A surface that mixes oily side chains with charges and exposed backbone sets a binder a double problem: it must cover the hydrocarbon without stranding polar groups away from water. Our target, a de novo designed protein, offered such a surface, spread over helices, strands and the loops between them. The binder was a nanobody. All structures and verdicts here came from computed predictions of the interface, and none was checked by experiment.

The target sequence: TLQQDRSPDVINIHSLDEYHNIVSENILTVLWFWASDCGPCKEIEEPLKKMAEDFPNVVFAKVNAEENQKIVEKLNVKSLPTAIIAKGGKYLGHVVGADPDRLREKVQNIIANLEHHHHHH

The starting nanobody: QVQLVESGGGLVQAGGSLRLSCAASGITSDFGSVGWYRQAPGKERELVAGINGIFGSTYYADSVKGRFTISRDNAKNTVYLQMNSLKPEDTAVYYCAATSFIDPDDIYWGQGTQVTVSS

A model of the two together, with the target as the first chain:
């Protein structure tokens, strides 16, 4: 879909095909699983937007669990919110629960590790 | 090409133990989930144990709960099935199966390893 690339906003995932495309790209991606009836999910919404602004080389994507039950089932996501971090088809980490400080720290650590290993092949 | 290779099968007396290994090669993506299935002669293939590659949660069929343990070596991209207190009913070909992280509808299967438990 033509999501707005003109701002550092969070991309919405609507299908298994969109999930496949974004996780297979060689760009660091944070997939944030949420639902409308998830109270704790509200706590991370503004921090997630802030992180998208702070990390412009990282793709931030939302996965509505109500609309993407196949993705949720196949990945066995049992708690909301949950963030999964991936690059190029590789799982790099996750954060369960509404913990924006831990998510930011995890992303920063992954970026640092990727820059450190850049010269090894 | 993704290949899953099982090893560790064999003949064992009832009450004995075996440890199966499932090693992956040719992977372009991490796995989403990995499971062990078994198929006894004349029966349908059944899921015995599974482990989620992201969250680490495990599943066991009731028939093996408490006797079998699934585990993963993150560094070696290998999944193990420790089978203790084996019974003749556990005799089967055991298959490793895994799903793709990037395309979780894709299932990869190994060729199987025979486990035979003599009474």
């Amino acid at each position: 879909t033509l999501q707005q690339d003109r701002s550092p906003d969070v991309i919405n995932i609507h299908s298994l095909d969109e999930y496949h495309n974004i996780v297979s790209e060689n760009i660091l991606t944070v997939l944030w699983f949420w639902a409308s009836d998830c109270g704790p999910c509200k706590e991370i919404e503004e921090p997630l937007k802030k992180m998208a602004e702070d990390f412009p080389n990282v793709v931030f994507a939302k996965v509505n669990a109500e609309e993407n039950q196949k993705i949720v089932e196949k990945l066995n996501v049992k708690s909301l919110p949950t963030a999964i971090i991936a690059k190029g088809g590789k799982y790099l980490g996750h954060v369960v629960g509404a913990d924006p400080d831990r998510l930011r720290e995890k992303v920063q650590n992954i970026i640092a590790n990727l820059e450190h290993h850049h010269h090894h092949h | 090409q993704v290949q899953l290779v099982e090893s560790g099968g064999g003949l064992v007396q009832a009450g004995g133990s075996l440890r199966l290994s499932c090693a992956a090669s040719g992977i372009t993506s991490d796995f989403g989930s990995v499971g062990w299935y078994r198929q006894a002669p004349g029966k349908e293939r059944e899921l015995v144990a599974g482990i989620n590659g992201i969250f680490g949660s495990t599943y066991y069929a009731d028939s093996v709960k408490g006797r079998f343990t699934i585990s993963r070596d993150n560094a070696k991209n290998t999944v193990y099935l420790q089978m203790n207190s084996l019974k003749p009913e556990d005799t089967a070909v055991y298959y490793c199966a895994a799903t793709s992280f990037i395309d979780p509808d894709d299932i990869y299967w190994g060729q199987g390893t025979q486990v035979t438990v003599s009474s």

Numbering runs sequentially along each chain, not by an antibody scheme. At the outset, the binder's CDR1 loop lay along target residues G89 to Y91, CDR2 reached L75, N76 and the nearby strands, and CDR3 stretched from the helix bearing Y19 and H20 across to K74. Mutations were always in the binder, and each variant was compared with the parent sequence, meaning the best design up to that point.

## Variant 1: positions 54 and 105

I54->R in CDR2 and D105->E in CDR3 were together predicted to be harmful. I54 had rested against the target's L75, I84 and Y91, while D105 formed a salt bridge with K74. The variant could not be placed reliably on the target. Putting a charge on that oily patch seems the likelier problem, but the longer acid may also have mattered.

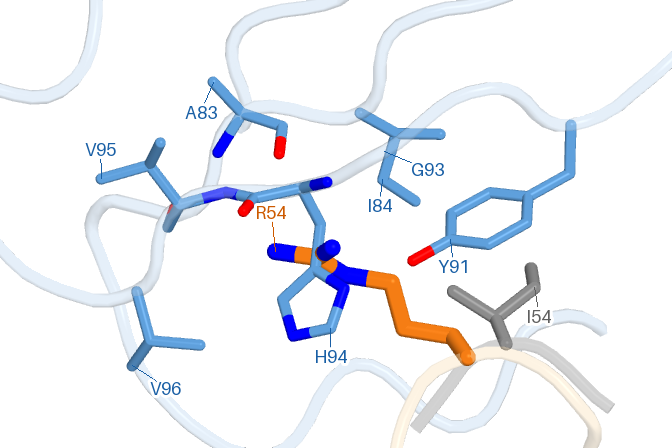
I54->R overlaid on the parent's pose near target I84, Y91 and H94, with the old side chain gray, the new one orange and target residues blue. Dashes in these pictures mark polar contacts in a single prediction; a bond that most other predictions lack is treated as absent in the text.

## Variant 2: position 29

With S29->L in CDR1, predicted binding was reduced. The serine had only grazed the target's G89, and the leucine variant found no convincing binding position. So faint a contact does not explain the loss. We kept the serine.

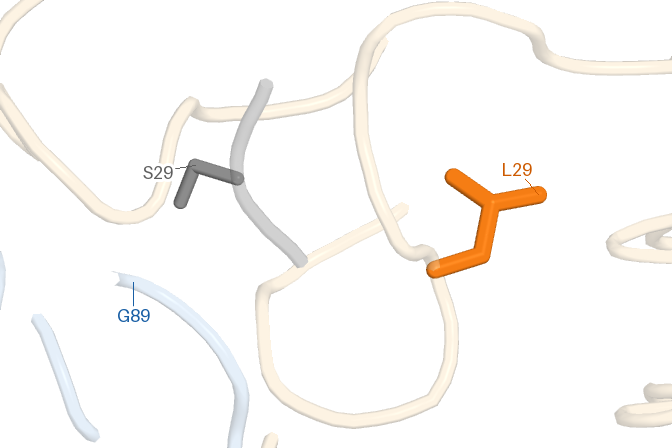
S29->L overlaid on the parent's pose beside target G89.

## Variant 3: position 101

F101->Y in CDR3 was predicted to be deleterious. The phenylalanine had nestled among the target's I84, A86, G89, K90 and Y91, with a backbone hydrogen bond to Y19. With tyrosine, the placement became uncertain. The only addition was a hydroxyl, which may have lacked room or a polar partner in this largely hydrophobic spot.

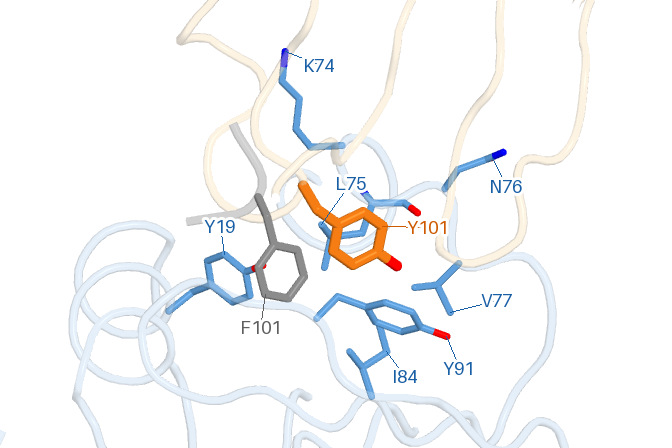
F101->Y overlaid on the parent's pose among target Y19, L75, I84 and Y91.

## Variant 4: position 32

G32->I in CDR1 ranked higher and gave us a new parent sequence. Glycine had made no lasting contact, whereas isoleucine reached the target's L75. The binder's I54 let go of L75 at the same time, so the leucine effectively changed partners. Presumably the new side chain covered it better from this direction.

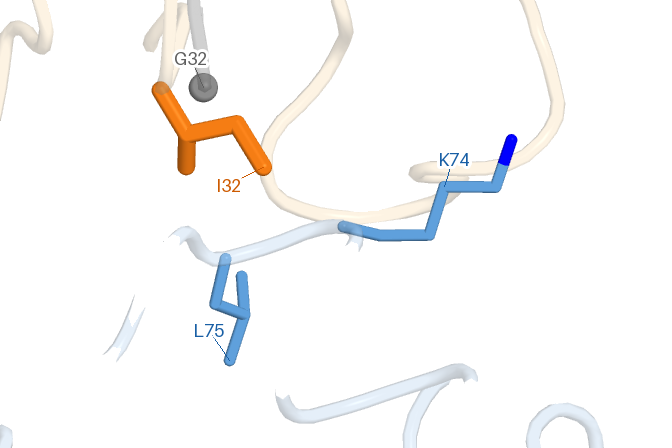
G32->I beside target K74 and L75.

## Variant 5: positions 32 and 104

The pairing of I32->D with P104->E in CDR3 was predicted to bind far worse. I32 had covered the target's L75, and P104 had leaned on L16, Y19 and K74. No dependable pose remained. Both mutations put an acid where hydrocarbon had been packing, and either could have been responsible.

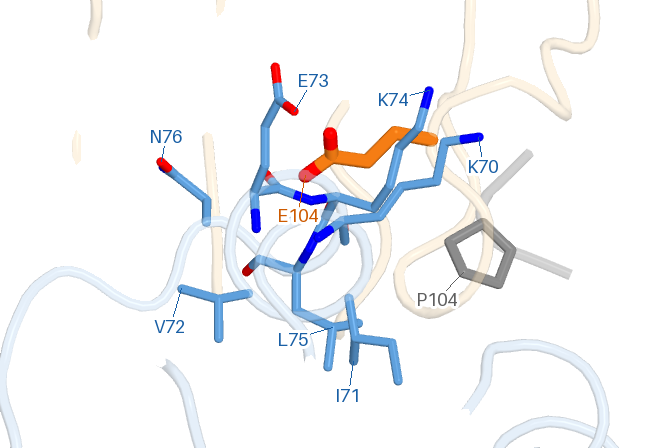
P104->E overlaid on the parent's pose near target K70, K74 and L75.

## Variant 6: position 104

On its own, P104->K ranked lower. The lysine merely brushed the target's H20, giving up the proline's contacts with L16, Y19 and K74. The binder's S100 gained a backbone hydrogen bond to K74, but its S29 and D30 lost their bonds to G89 and Y91. Proline's compact, rigid ring may therefore have both filled a space and helped set the position of the whole binder.

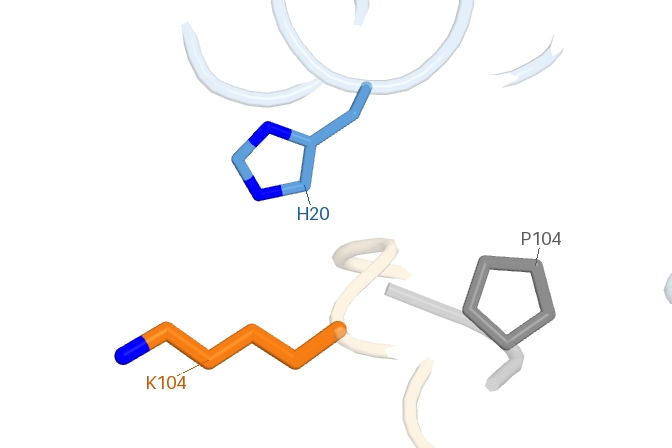
P104->K near target H20, with the parent overlaid on the variant's pose.

## Variant 7: positions 54, 102 and 104

Combining I54->H, I102->L and P104->Y was predicted to be strongly deleterious. In the parent, I54 had touched the target's Y91, I102 had lain against H20, S24 and G89, and P104 against L16, Y19 and K74. The variant had no trustworthy placement. With both CDR2 and CDR3 altered, we could not assign the damage to any one mutation.

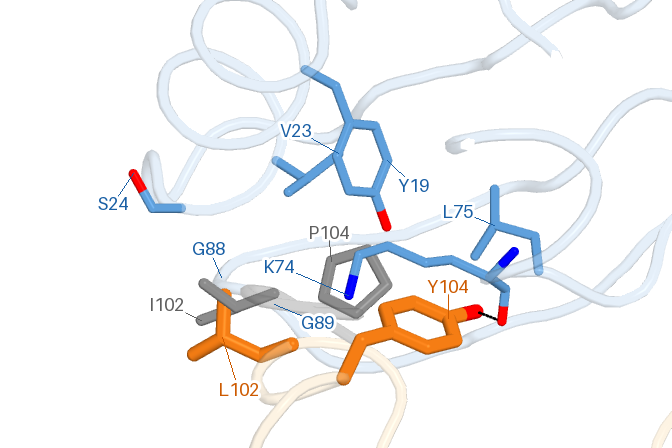
I102->L and P104->Y with target Y19, V23, S24 and K74.

## Variant 8: positions 30 and 52

D30->S in CDR1 and N52->D in CDR2 were jointly predicted to be beneficial, and both were carried forward. Like the aspartate before it, S30 bonded to the backbone of the target's G89 and Y91 and touched K90. Position 52 went from skimming L75 and N76 to skimming N76 alone, and the binder's F101 slipped off K90. These contacts offer no clear reason for the gain.

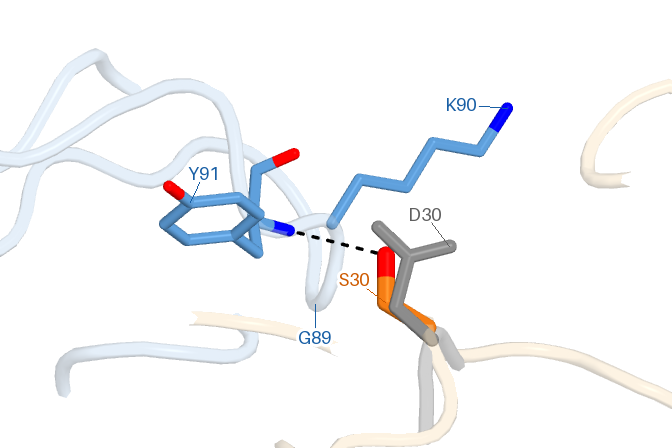
D30->S alongside target G89, K90 and Y91.

## Variant 9: position 102

Predicted binding was improved by I102->E in CDR3, which joined the parent sequence. Glutamate kept the isoleucine's packing against the target's H20, S24 and G89. It also formed a hydrogen bond to S24, while its backbone bonded to H20. This partly polar stretch of helix could apparently use both the hydrocarbon stem and the carboxylate tip.

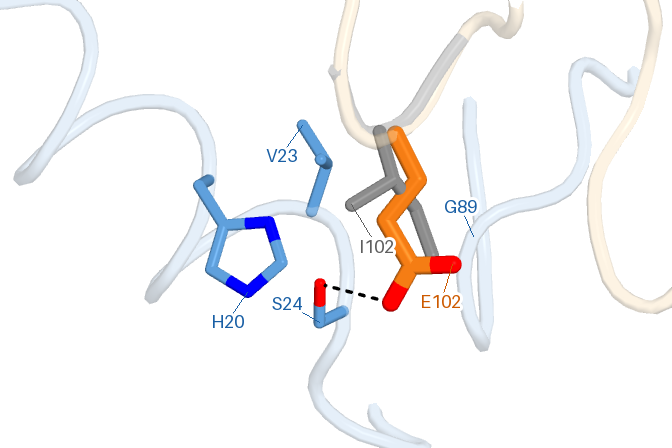
I102->E with target H20, V23, S24 and G89.

## Variant 10: position 57

S57->R in CDR2 was predicted to be very harmful. Serine had sat just within reach of the target's N76, but arginine brought its positive charge close to K78. Repulsion plausibly displaced the binder. Its D52 and I54 made new backbone bonds to N76 and L75, while I54 lost its bond to Y91 and the distant E102 lost those to H20 and S24.

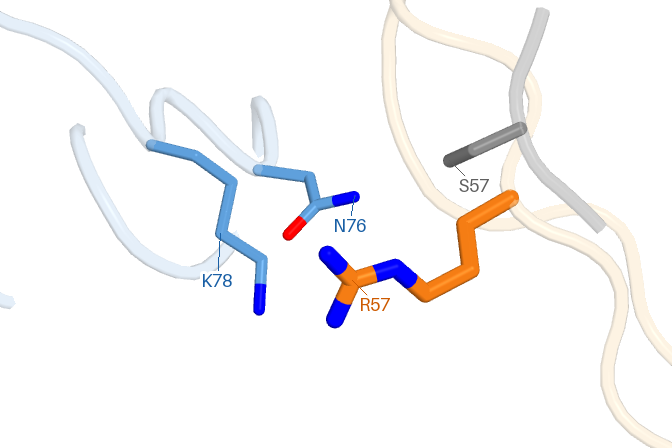
S57->R near target N76 and K78.

## Variant 11: positions 101 and 102

F101->N together with E102->S ranked far lower. F101 had by then been surrounded by the target's V23, L75, I84, A86, K90 and Y91, and E102 had bonded to H20 and S24. With small polar residues in their places, the model could not settle on a pose. Emptying the phenylalanine's pocket is an obvious suspect, although this variant did not isolate it.

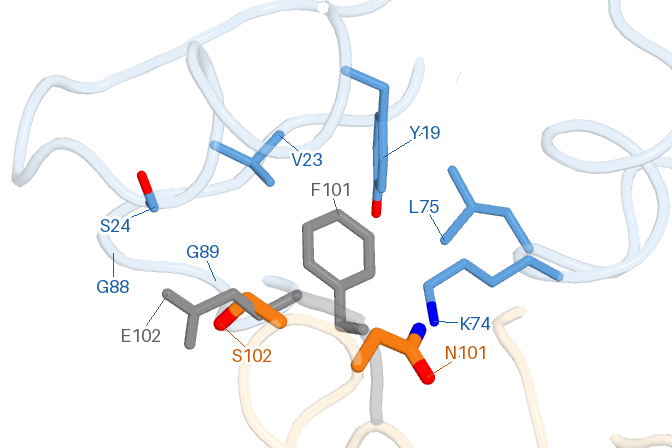
F101->N and E102->S with target Y19, V23, S24 and L75.

## Variant 12: positions 33 and 57

S33->N in CDR1 and S57->N in CDR2 were predicted to be helpful as a pair, and the parent sequence took on both. S33 had not engaged the target, but the longer asparagine hydrogen-bonded to N76 and to the backbone of K74. N57, meanwhile, lost the serine's marginal touch on N76. The contacts pointed toward position 33, though the ranking belonged to the pair.

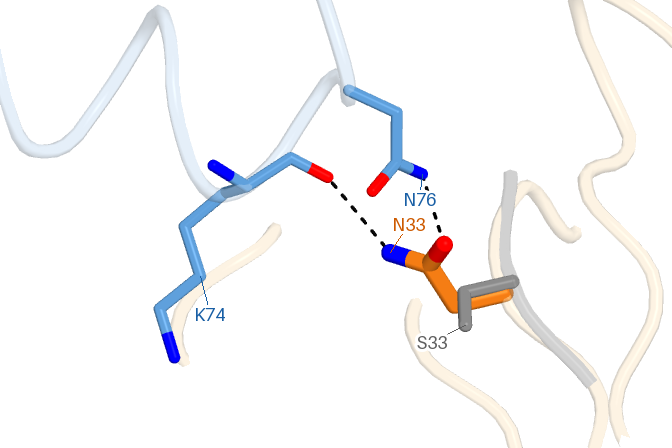
S33->N beside target K74 and N76.

## Variant 13: position 30

S30->A was predicted to bind worse. Serine had been bonded to the backbone of the target's G89 and Y91, whereas alanine kept only a glancing contact with G89. The binder's S29 traded its bond to G89 for one to Y91, suggesting that the loop had slid. Aspartate and serine had both held this strand edge, so a side chain able to hydrogen-bond seemed to be what mattered.

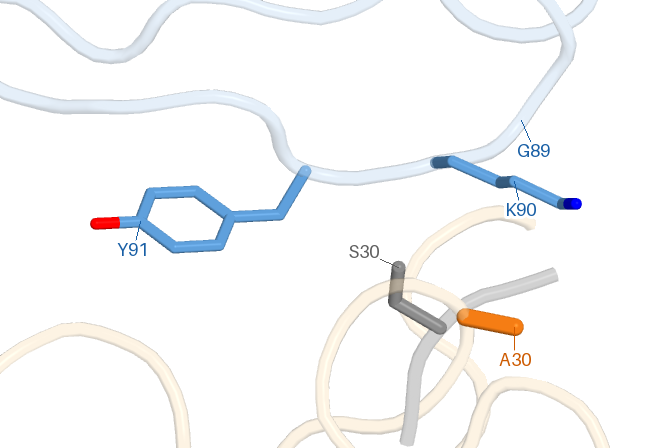
S30->A alongside target G89, K90 and Y91.

## Variant 14: positions 52 and 55

Predicted binding was sharply reduced by D52->E with F55->L, both in CDR2. F55 had spread across the target's N76, V77, T82 and H94, and leucine retained only H94. Position 52 exchanged packing against N76 for a backbone bond to it. The binder's N33 lost its bond to N76, and I54 moved toward H94, giving up its packing on L75 and its bond to Y91. The loop appeared to have reseated, but we could not divide the blame.

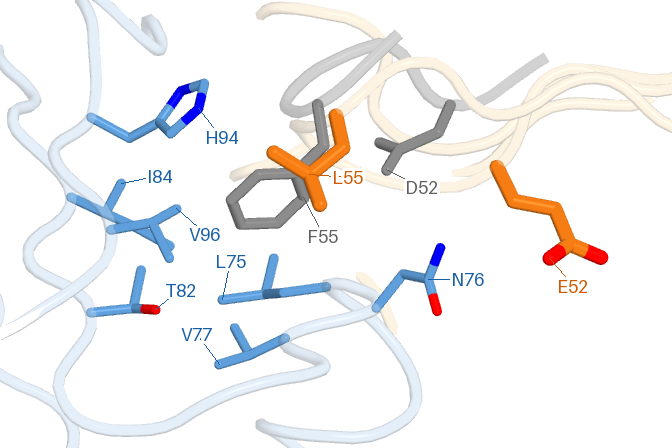
D52->E and F55->L with target N76, V77, T82 and H94.

## Variant 15: position 55

F55->M alone ranked lower. Methionine made only fleeting contact with the target's N76 and H94 and left V77 and T82 behind. The bonds from the binder's N33 to N76 and from I54 to Y91 also disappeared, despite small gains along CDR1. Hydrophobic character was evidently not enough, and the broad, flat ring probably fitted this surface better than a flexible chain.

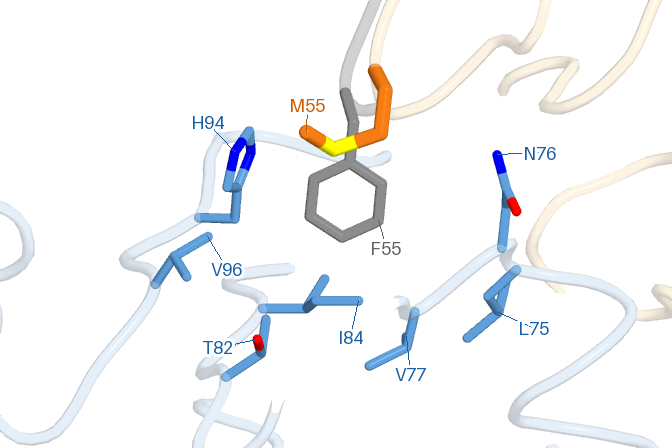
F55->M with target N76, V77, T82 and H94.

## Variant 16: position 52

D52->T was predicted to be highly deleterious. Aspartate had pressed against the target's N76, which threonine scarcely reached. The binder's N33 again lost N76, and I54 shifted toward H94, much as in the variant carrying glutamate here. Aspartate's short, charged side chain may have organized the surrounding loops, which would make it more important than its modest contact suggested.

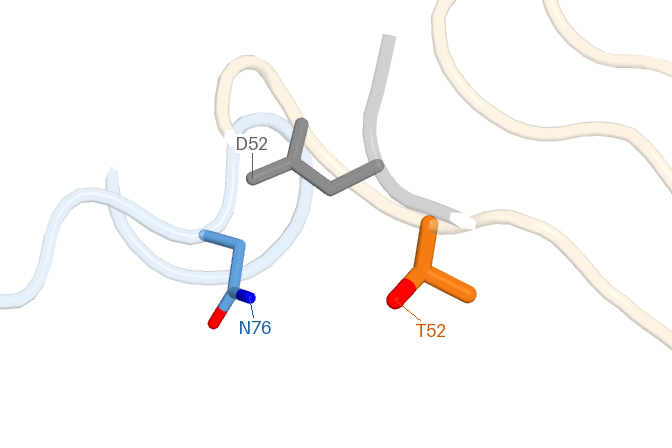
D52->T beside target N76.

## Variant 17: position 33

The reversion N33->S was predicted to be harmful. Asparagine's bonds to the target's N76 and the K74 backbone vanished, and serine made no persistent contact. New packing of the binder's D105 against L16 did not compensate. Because N57 stayed in place, this variant showed that N33 contributed in its own right, most likely because its amide reached partners that serine could not.

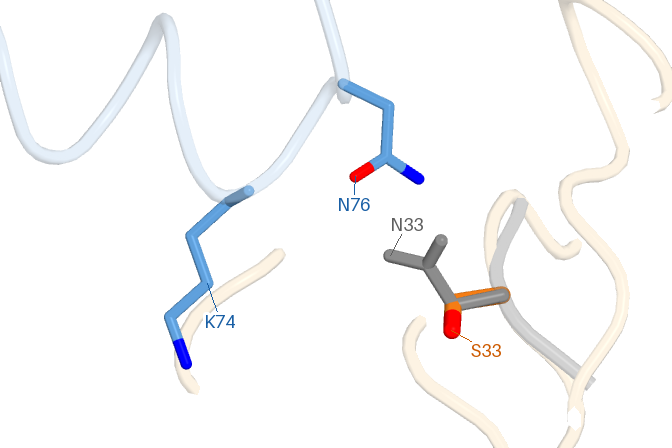
N33->S beside target K74 and N76.

## Variant 18: positions 32, 53 and 102

With I32->V, G53->E and E102->L, one in each CDR, the binder was predicted to bind better, and we kept all three. V32 still covered the target's L75, and E53, like the glycine, hardly met Y91. L102 gave up the glutamate's hydrogen bonds and its contact with G89, packing instead against H20, V23 and S24. Elsewhere, the binder's D52 gained a hydrogen bond to N76 and I54 a backbone bond to H94, while N33 lost its bond to K74. No single mutation could claim the credit, but leucine at 102, also present in variant 7, was clearly compatible with this site.

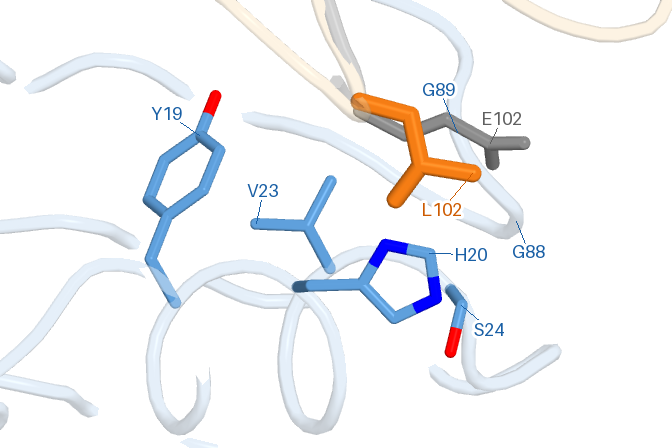
E102->L with target H20, V23 and S24.

## What the site asked for

Variant 18 was the best design overall. It ranked far above the starting nanobody, and its interface was predicted with confidence.

Its sequence: QVQLVESGGGLVQAGGSLRLSCAASGITSSFVNVGWYRQAPGKERELVAGIDEIFGNTYYADSVKGRFTISRDNAKNTVYLQMNSLKPEDTAVYYCAATSFLDPDDIYWGQGTQVTVSS

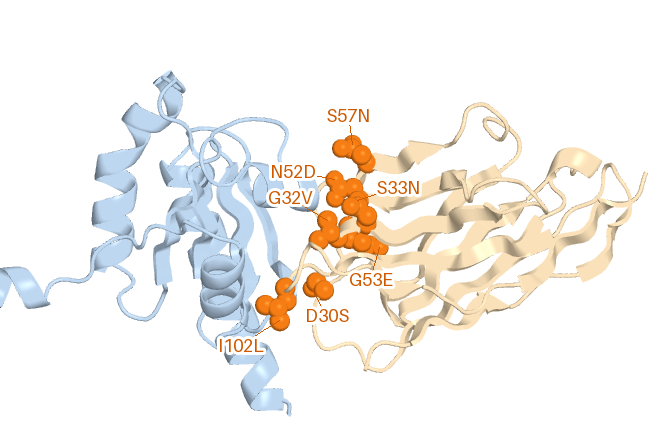
The final complex, with the target pale blue, the binder pale orange and side chains that differ from the start as orange spheres.

The predictions favored a hydrophobic center built around the binder's F101 and F55. F101 sat among the target's V23, L75, I84, A86 and Y91, and F55 spread over V77, T82, I84, H94 and V96. Branched aliphatic residues at binder positions 32 and 54 covered the target's L75, and proline at 104 fitted against L16 and Y19.

Around that center, they favored short polar side chains: serines at binder positions 29 and 30 along the target's G89 to Y91 backbone, and N33 and D52 meeting N76. The binder's D103 and D105 finished in contact with the target's H20 and K70, though neither was tested alone. Position 102 was more accommodating, with glutamate or leucine each appearing in an improved design.

The predictions argued against a positive charge at binder position 57, near the target's K78, against bulk at 29, and against removing the polar group at 30. Variants that put charge on the hydrophobic contacts at 32, 54 or 104 also fared worse, although only the change at 104 was tested singly. Even modest-looking swaps, such as tyrosine at 101, methionine at 55 or threonine at 52, reduced predicted binding, so shape seemed to matter here as much as chemical class.